The target is the bacterial conjugal transfer protein TrbH.

Target sequence: MYKKVMLLMVSLAALSGCTSNGGYGNYAAAPVHLNQKMAQDTVAQLLTLYPPAQTHLCLKQPIQDTYGATLVVALRAKGYSLMEYTTPKRTRRPQASVVAAAPHPDLRYLDLHYIVDAPKSTDLYRVTLQIGNQSISRVFTLTPEGKLYPASAWIRKE

Starting binder: SDEDDKYQKKLEKLYEKAKKDPNKRKEFLKFLEKIVKKYKDEPEDIVGFITLIKEKSDGKDKKFLKEVVKIFEKYFKDHDDIQRLINKLKNQ

Folding the sequences together gives this model.
Amino acid sequence: MYKKVMLLMVSLAALSGCTSNGGYGNYAAAPVHLNQKMAQDTVAQLLTLYPPAQTHLCLKQPIQDTYGATLVVALRAKGYSLMEYTTPKRTRRPQASVVAAAPHPDLRYLDLHYIVDAPKSTDLYRVTLQIGNQSISRVFTLTPEGKLYPASAWIRKE
Amino acid sequence: SDEDDKYQKKLEKLYEKAKKDPNKRKEFLKFLEKIVKKYKDEPEDIVGFITLIKEKSDGKDKKFLKEVVKIFEKYFKDHDDIQRLINKLKNQ
């Protein structure tokens, strides 16, 4: 009796014990090609807002999905400087030998997070990007032909 | 739908067959190399193919995954972002 209860409790803890990224990540079950299209649309919007040669992006979440993987590759292809998330490590050694370079005076440094989700309605997908002090978002839907259709403009919130 | 979507659907279909039947693995690997070679200059599209295989893989057949990884590495060994994705596929 205790062994079955212990196994059930361990299974529940493993399911409920998933590491949280502070709510950032991809929670949509979208096919790979839709995640790629949403990421490409995100980069197109970022190009209108932030010049690549003057922008350094700091992604503050791990990449575990197609949207994130495409986003990073596409941003770098457009000329953005981008630092990916590294898992914090506890270390007793000082990191003085890896001195963070002083910010370049001509670069704008912006923290970047994303959420991709699918509200419980049919074929709606939402991308939310937090960049610096701003949040931008867009909702997408699928046409019957399987093409992504923007259901809104990119919406900016401060 | 565009050409990339057709290749992703075909790759998924062939991958599911190759998971169930080792005799189908040669057909999958031949098709995979065809598309990786076709997209060797388009790393955004390669991201889609890598992540598709990763999503469908259960990690149980390490020898088959090593053959898959070798194909991606052949064309992207000097691409840091793609190599990170290849390593995630290899080490799952």

All structures and outcomes described here come from computation, and none has been measured in the laboratory.

Problem: Binder Arg84, in helix 5, forms a salt bridge with target Glu84 but also lies near the like-charged target Arg76. What does R84Y do?

Solution: It is expected to hurt badly, and the starting binder remains the working design. The variant cannot be placed reliably on the target. In this sequence, the salt bridge may be worth more than relief from the repulsion.

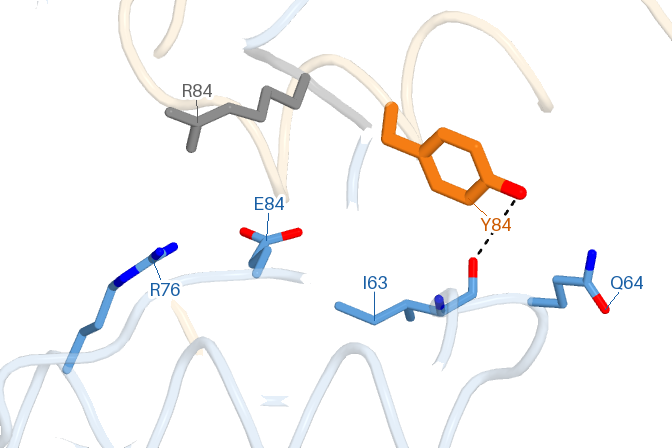
R84Y beside target Arg76 and Glu84, with the old side chain gray, the new one orange and target residues blue. In every panel, a dashed line is a polar contact in that particular model; the text follows the consensus of the predictions, so the two can differ.

Problem: Binder Asp2, in the N-terminal loop, has no consistent contact with the target. Does D2W matter?

Solution: Computed binding goes up, and D2W enters the working design. Trp2 has no consistent partner in this model either, so the contacts do not explain the gain.

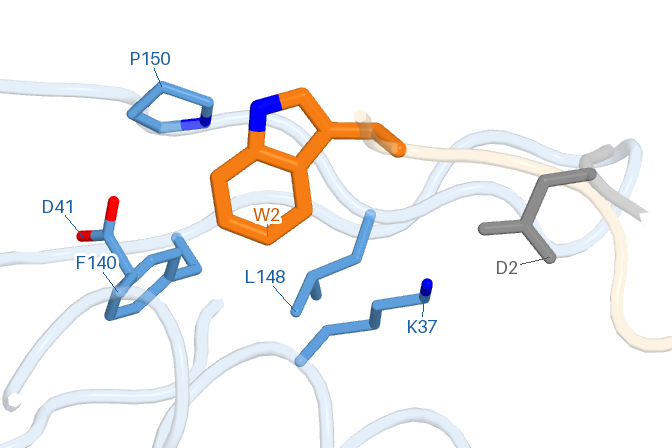
D2W near target Lys37, Asp41, Phe140, Leu148 and Pro150, with the old binder laid onto the new pose.

Problem: Binder Gln8, in helix 1, rests against target His33 and hydrogen-bonds to its backbone and to target Gln36. How does Q8F fare?

Solution: It is computed to be favorable and is kept. Phe8 lies against target Val32, His33 and Gln36. Helix 3 contacts also change: binder Asp45 gains hydrogen bonds to target Gln36 and Gln40, while binder Glu44 and Thr51 each lose one and Leu52 leaves target Val32. A broad ring probably covers this patch better than a flexible amide.

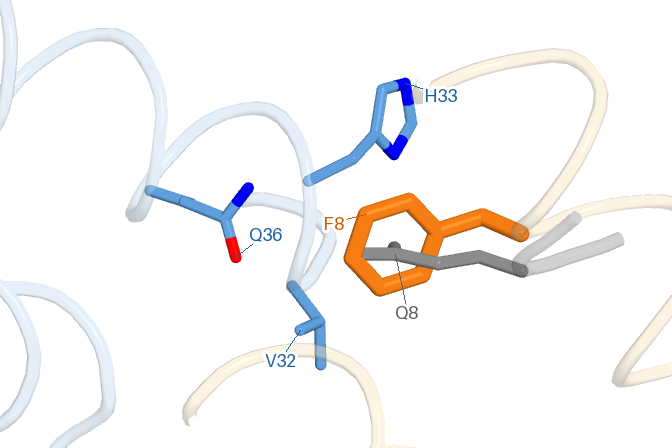
Q8F with target Val32, His33 and Gln36.

Problem: With Trp2 and Phe8 in place, binder Arg84 still pairs with target Glu84 near target Arg76. What does R84Y do in this setting?

Solution: Computed binding again drops sharply, so Arg84 stays. No dependable binding mode emerges, which suggests that the two added aromatic residues do not make up for this substitution.

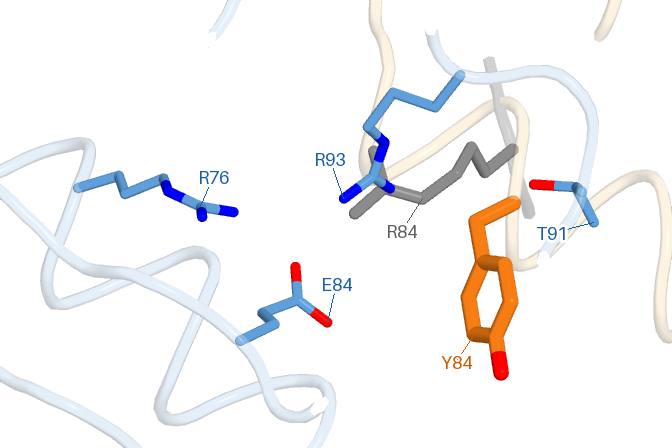
R84Y with target Arg76, Glu84, Thr91 and Arg93.

Problem: In binder helix 3, Glu44 touches target Gln40 and Ala74, Asp45 hydrogen-bonds to target Gln36 and Gln40, and the Gly48 backbone bonds to target Gln36. In helix 5, Asp81 touches target Val73 and forms a salt bridge with target Arg76. What follows from E44Y/D45E/G48Y/D81N?

Solution: The set is expected to reduce affinity greatly and is dropped. The variant's position on the target is uncertain. Two bulky rings may crowd helix 3, and asparagine cannot keep a salt bridge, but no single substitution can be blamed.

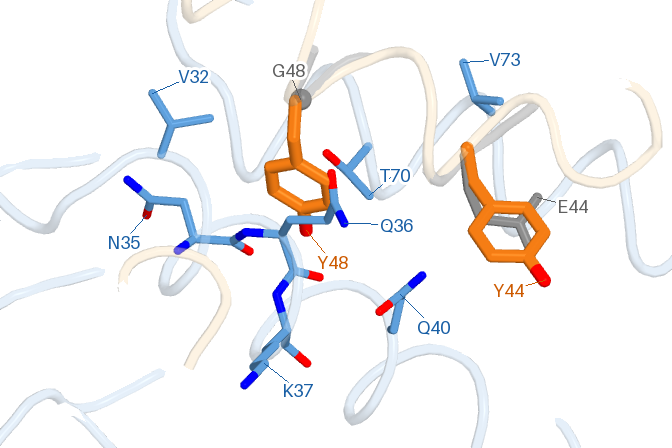
E44Y and G48Y laid onto the earlier design's pose, near target Val32, Gln36, Gln40, Thr70 and Val73.

Problem: Binder Asp5, in the N-terminal loop, sits against target His33 and forms a salt bridge with target Lys37. What is the effect of D5S?

Solution: It is computed to be strongly unfavorable, and Asp5 is retained. The model finds no trustworthy arrangement of the complex. Serine is shorter and uncharged, so the loop plausibly loses an electrostatic tether.

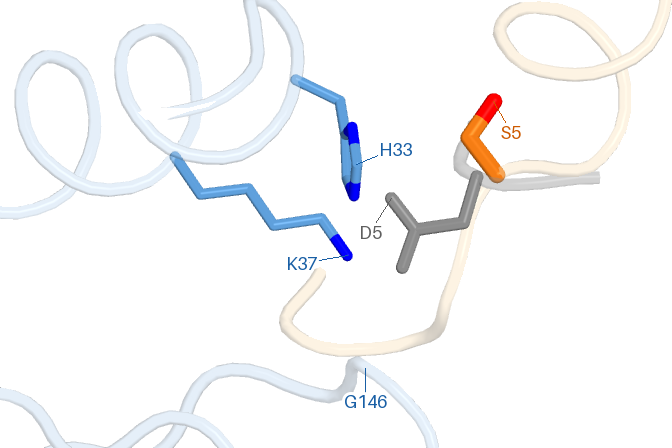
D5S with target His33, Lys37 and Gly146.

Problem: Binder Glu44 lies against target Gln40 and Ala74. How does the hydrophobic substitution E44L compare?

Solution: It is expected to hurt, so Glu44 stays. Leu44 touches target Val73 and Ala74, and its backbone bonds to target Gln36. Binder Thr51, Leu52 and Leu85 gain contacts, but Pro43 leaves target Val73, and Asp45 and Gly48 lose hydrogen bonds to target Gln40 and Gln36, respectively. The new packing apparently does not repay the disturbed polar network.

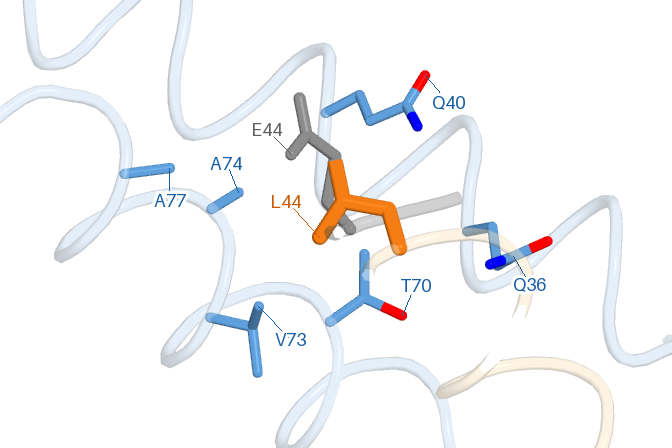
E44L with target Gln36, Gln40, Val73 and Ala74.

Problem: Binder Asp45 hydrogen-bonds to target Gln36 and Gln40, and binder Arg84 pairs with target Glu84. Binder Phe49 in helix 3 and Leu65 in helix 4 have no regular target partners. What does D45E/F49Y/L65K/R84Y do?

Solution: The combination is expected to enhance affinity, and all four substitutions are carried forward. Glu45 keeps only the bond to target Gln40, while Tyr49, Lys65 and Tyr84 make no lasting target contact. The contacts do not account for the gain, and no substitution can be credited individually. The effect of R84Y seems to depend on the surrounding sequence.

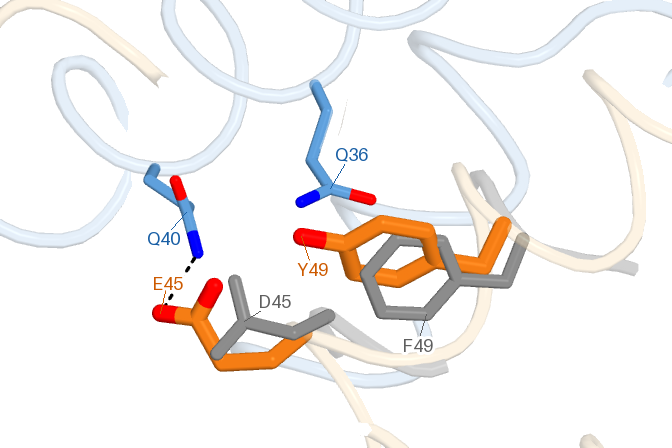
D45E and F49Y with target Gln36 and Gln40.

Problem: Binder Phe8 now rests on target His33. What happens with the reversion F8Q?

Solution: Computed binding goes down, and Phe8 is kept. Gln8 hydrogen-bonds to target Gln36 but does not cover His33. Binder Glu44 replaces Gly48 as a backbone partner of target Gln36, and binder Leu52 reaches target Val32. Together with Q8F, this suggests that ring packing serves position 8 better than a hydrogen bond.

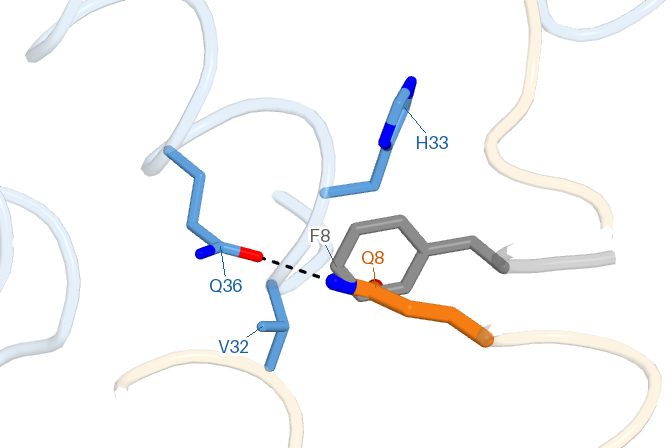
F8Q with target Val32, His33 and Gln36.

Problem: In the current working design, binder Trp2 nestles against target Lys37, Asp41, Phe140, Leu148 and Pro150. How does another aromatic residue fare in W2Y?

Solution: A large loss of affinity is expected, so Trp2 stays. Tyr2 only grazes target Lys37, Lys147 and Leu148, although binder Asp5 regains its salt bridge with target Lys37. The smaller, more polar phenol probably cannot fill this largely hydrophobic site as the indole does.

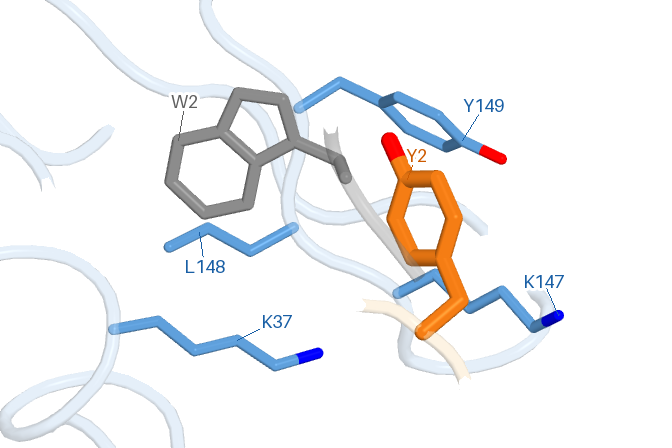
W2Y near target Lys37, Lys147, Leu148 and Tyr149, with the old binder laid onto the new pose.

Problem: The ring of binder Phe8 contacts target His33. What does a carboxylate do there, in F8D?

Solution: It is computed to be highly unfavorable and is discarded. Asp8 both touches and hydrogen-bonds to target His33. As with glutamine, a polar bond seems a poor exchange for the ring, and stripping water from a charged group may add to the cost.

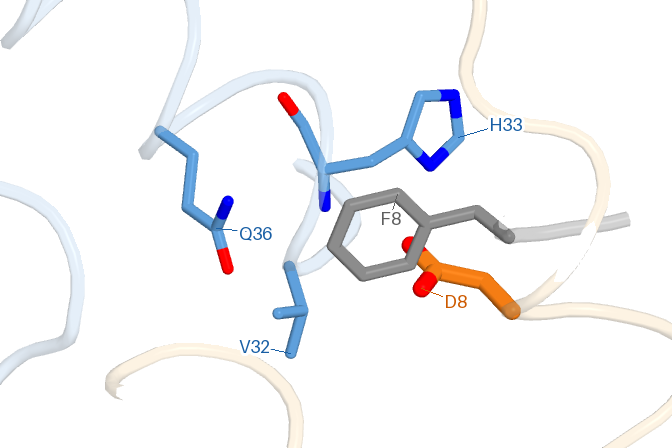
F8D with target Val32, His33 and Gln36.

Problem: Binder Glu3, in the N-terminal loop, just brushes target Lys37. What comes of removing its charge with E3Q?

Solution: Computed binding is essentially unchanged, and the working design keeps Glu3. Gln3 has no persistent target contact, so the original marginal one probably contributes little.

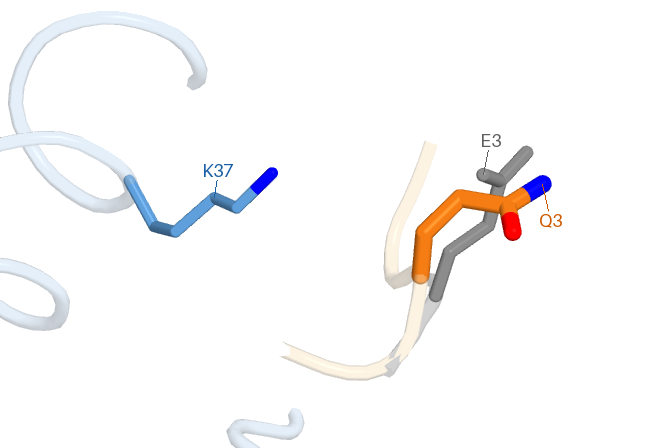
E3Q with target Lys37.

Problem: Binder Asp4, in the same loop, skims target Lys147. In binder helix 3, Pro43 rests on target Val73, the Gly48 backbone bonds to target Gln36, and Glu55 lightly touches target Val32. What is the result of D4V/P43V/G48S/E55M?

Solution: The set is expected to hurt severely, and none of it is kept. The variant has no well-defined placement on the target. A side chain at position 48 or the loss of proline could disturb how helix 3 sits, but the four effects cannot be separated.

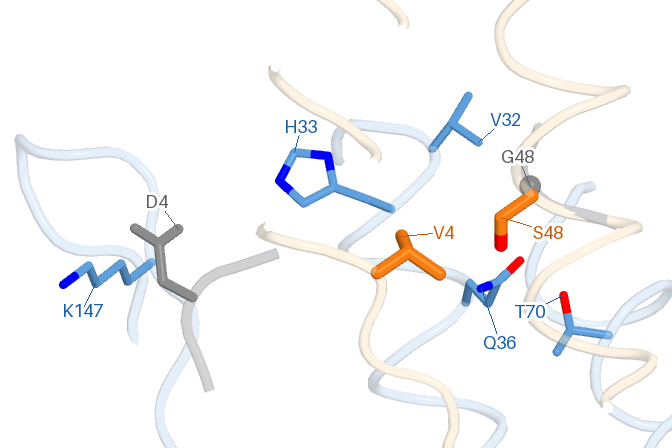
G48S and D4V laid onto the earlier design's pose, near target Val32, His33, Gln36, Thr70 and Lys147.

Problem: Binder Lys54, in helix 3, has no stable partner on the target. What does the charge reversal K54E do?

Solution: It is expected to help and joins the working design. Glu54 has no stable target partner either. However, binder Thr51 trades contact with target Val32 for a hydrogen bond to target Thr66, while binder Leu52 and Leu85 settle against target Val32 and Ala69, respectively. The benefit may be indirect, through a small adjustment of the helices.

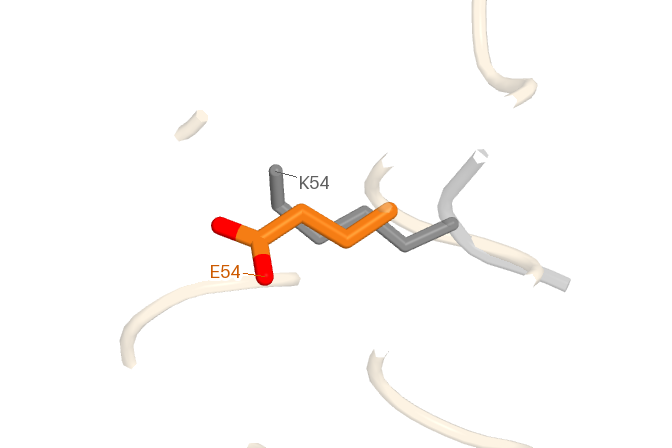
K54E, with no target residue close enough to be drawn.

Problem: Binder Gly48 hydrogen-bonds through its backbone to target Gln36. What does one added methyl group do, in G48A?

Solution: Computed binding falls steeply, so Gly48 stays. Ala48 keeps the backbone bond and presses against target Val32, His33 and Gln36. Binder Thr51 shifts from target Thr66 back to Val32, and binder Trp2 loses a contact with target Tyr149. Even a methyl may wedge these surfaces apart, which would also fit the poor results of the sets containing G48Y and G48S.

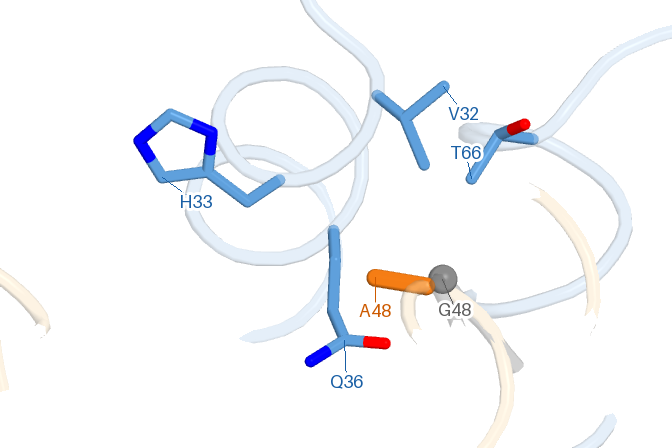
G48A with target Val32, His33, Gln36 and Thr66.

The best design overall carries D2W/Q8F/D45E/F49Y/K54E/L65K/R84Y and is predicted to bind far better than the starting binder.

Final sequence: SWEDDKYFKKLEKLYEKAKKDPNKRKEFLKFLEKIVKKYKDEPEEIVGYITLIEEKSDGKDKKFKKEVVKIFEKYFKDHDDIQYLINKLKNQ

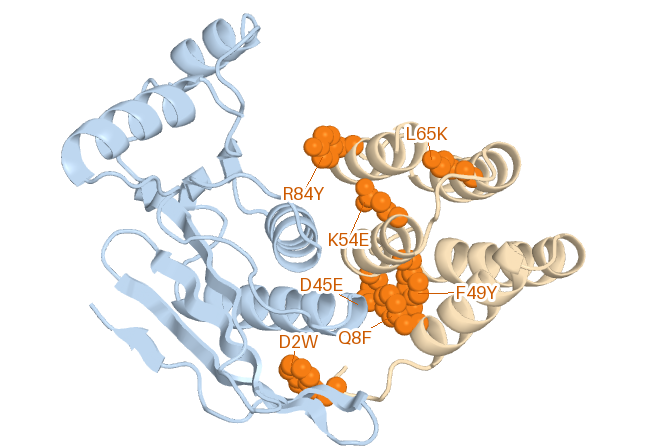
The final complex, with the target pale blue, the binder pale orange and side chains that differ from the start as orange spheres.

Against TrbH, the predictions favor two aromatic anchors near the binder's N-terminus. Position 2 does best with tryptophan, which in the final model spans target Lys37, Asp41, Phe140, Leu148, Tyr149 and Pro150. Position 8 prefers phenylalanine against target His33, and position 5 prefers aspartate to serine beside the same histidine.

Along binder helix 3, they favor a close fit: glycine at 48 beside target Gln36, an acidic residue at 45 bonding to target Gln40, and glutamate at 44 and 54. The final model also has binder Pro43, Val47, Ile82 and Leu85 covering the target helix around Ala69, Thr70 and Val73, and binder Asp81 pairing with target Arg76, though no variant tests these positions individually.

The predictions argue against tyrosine at binder position 2, glutamine or aspartate at 8, leucine at 44 and even a small side chain at 48. Tyrosine at 84 is tolerated only in the company of D45E/F49Y/L65K. An added hydrogen bond or packing contact is not expected to help when it comes at the expense of an aromatic anchor or the fit of helix 3.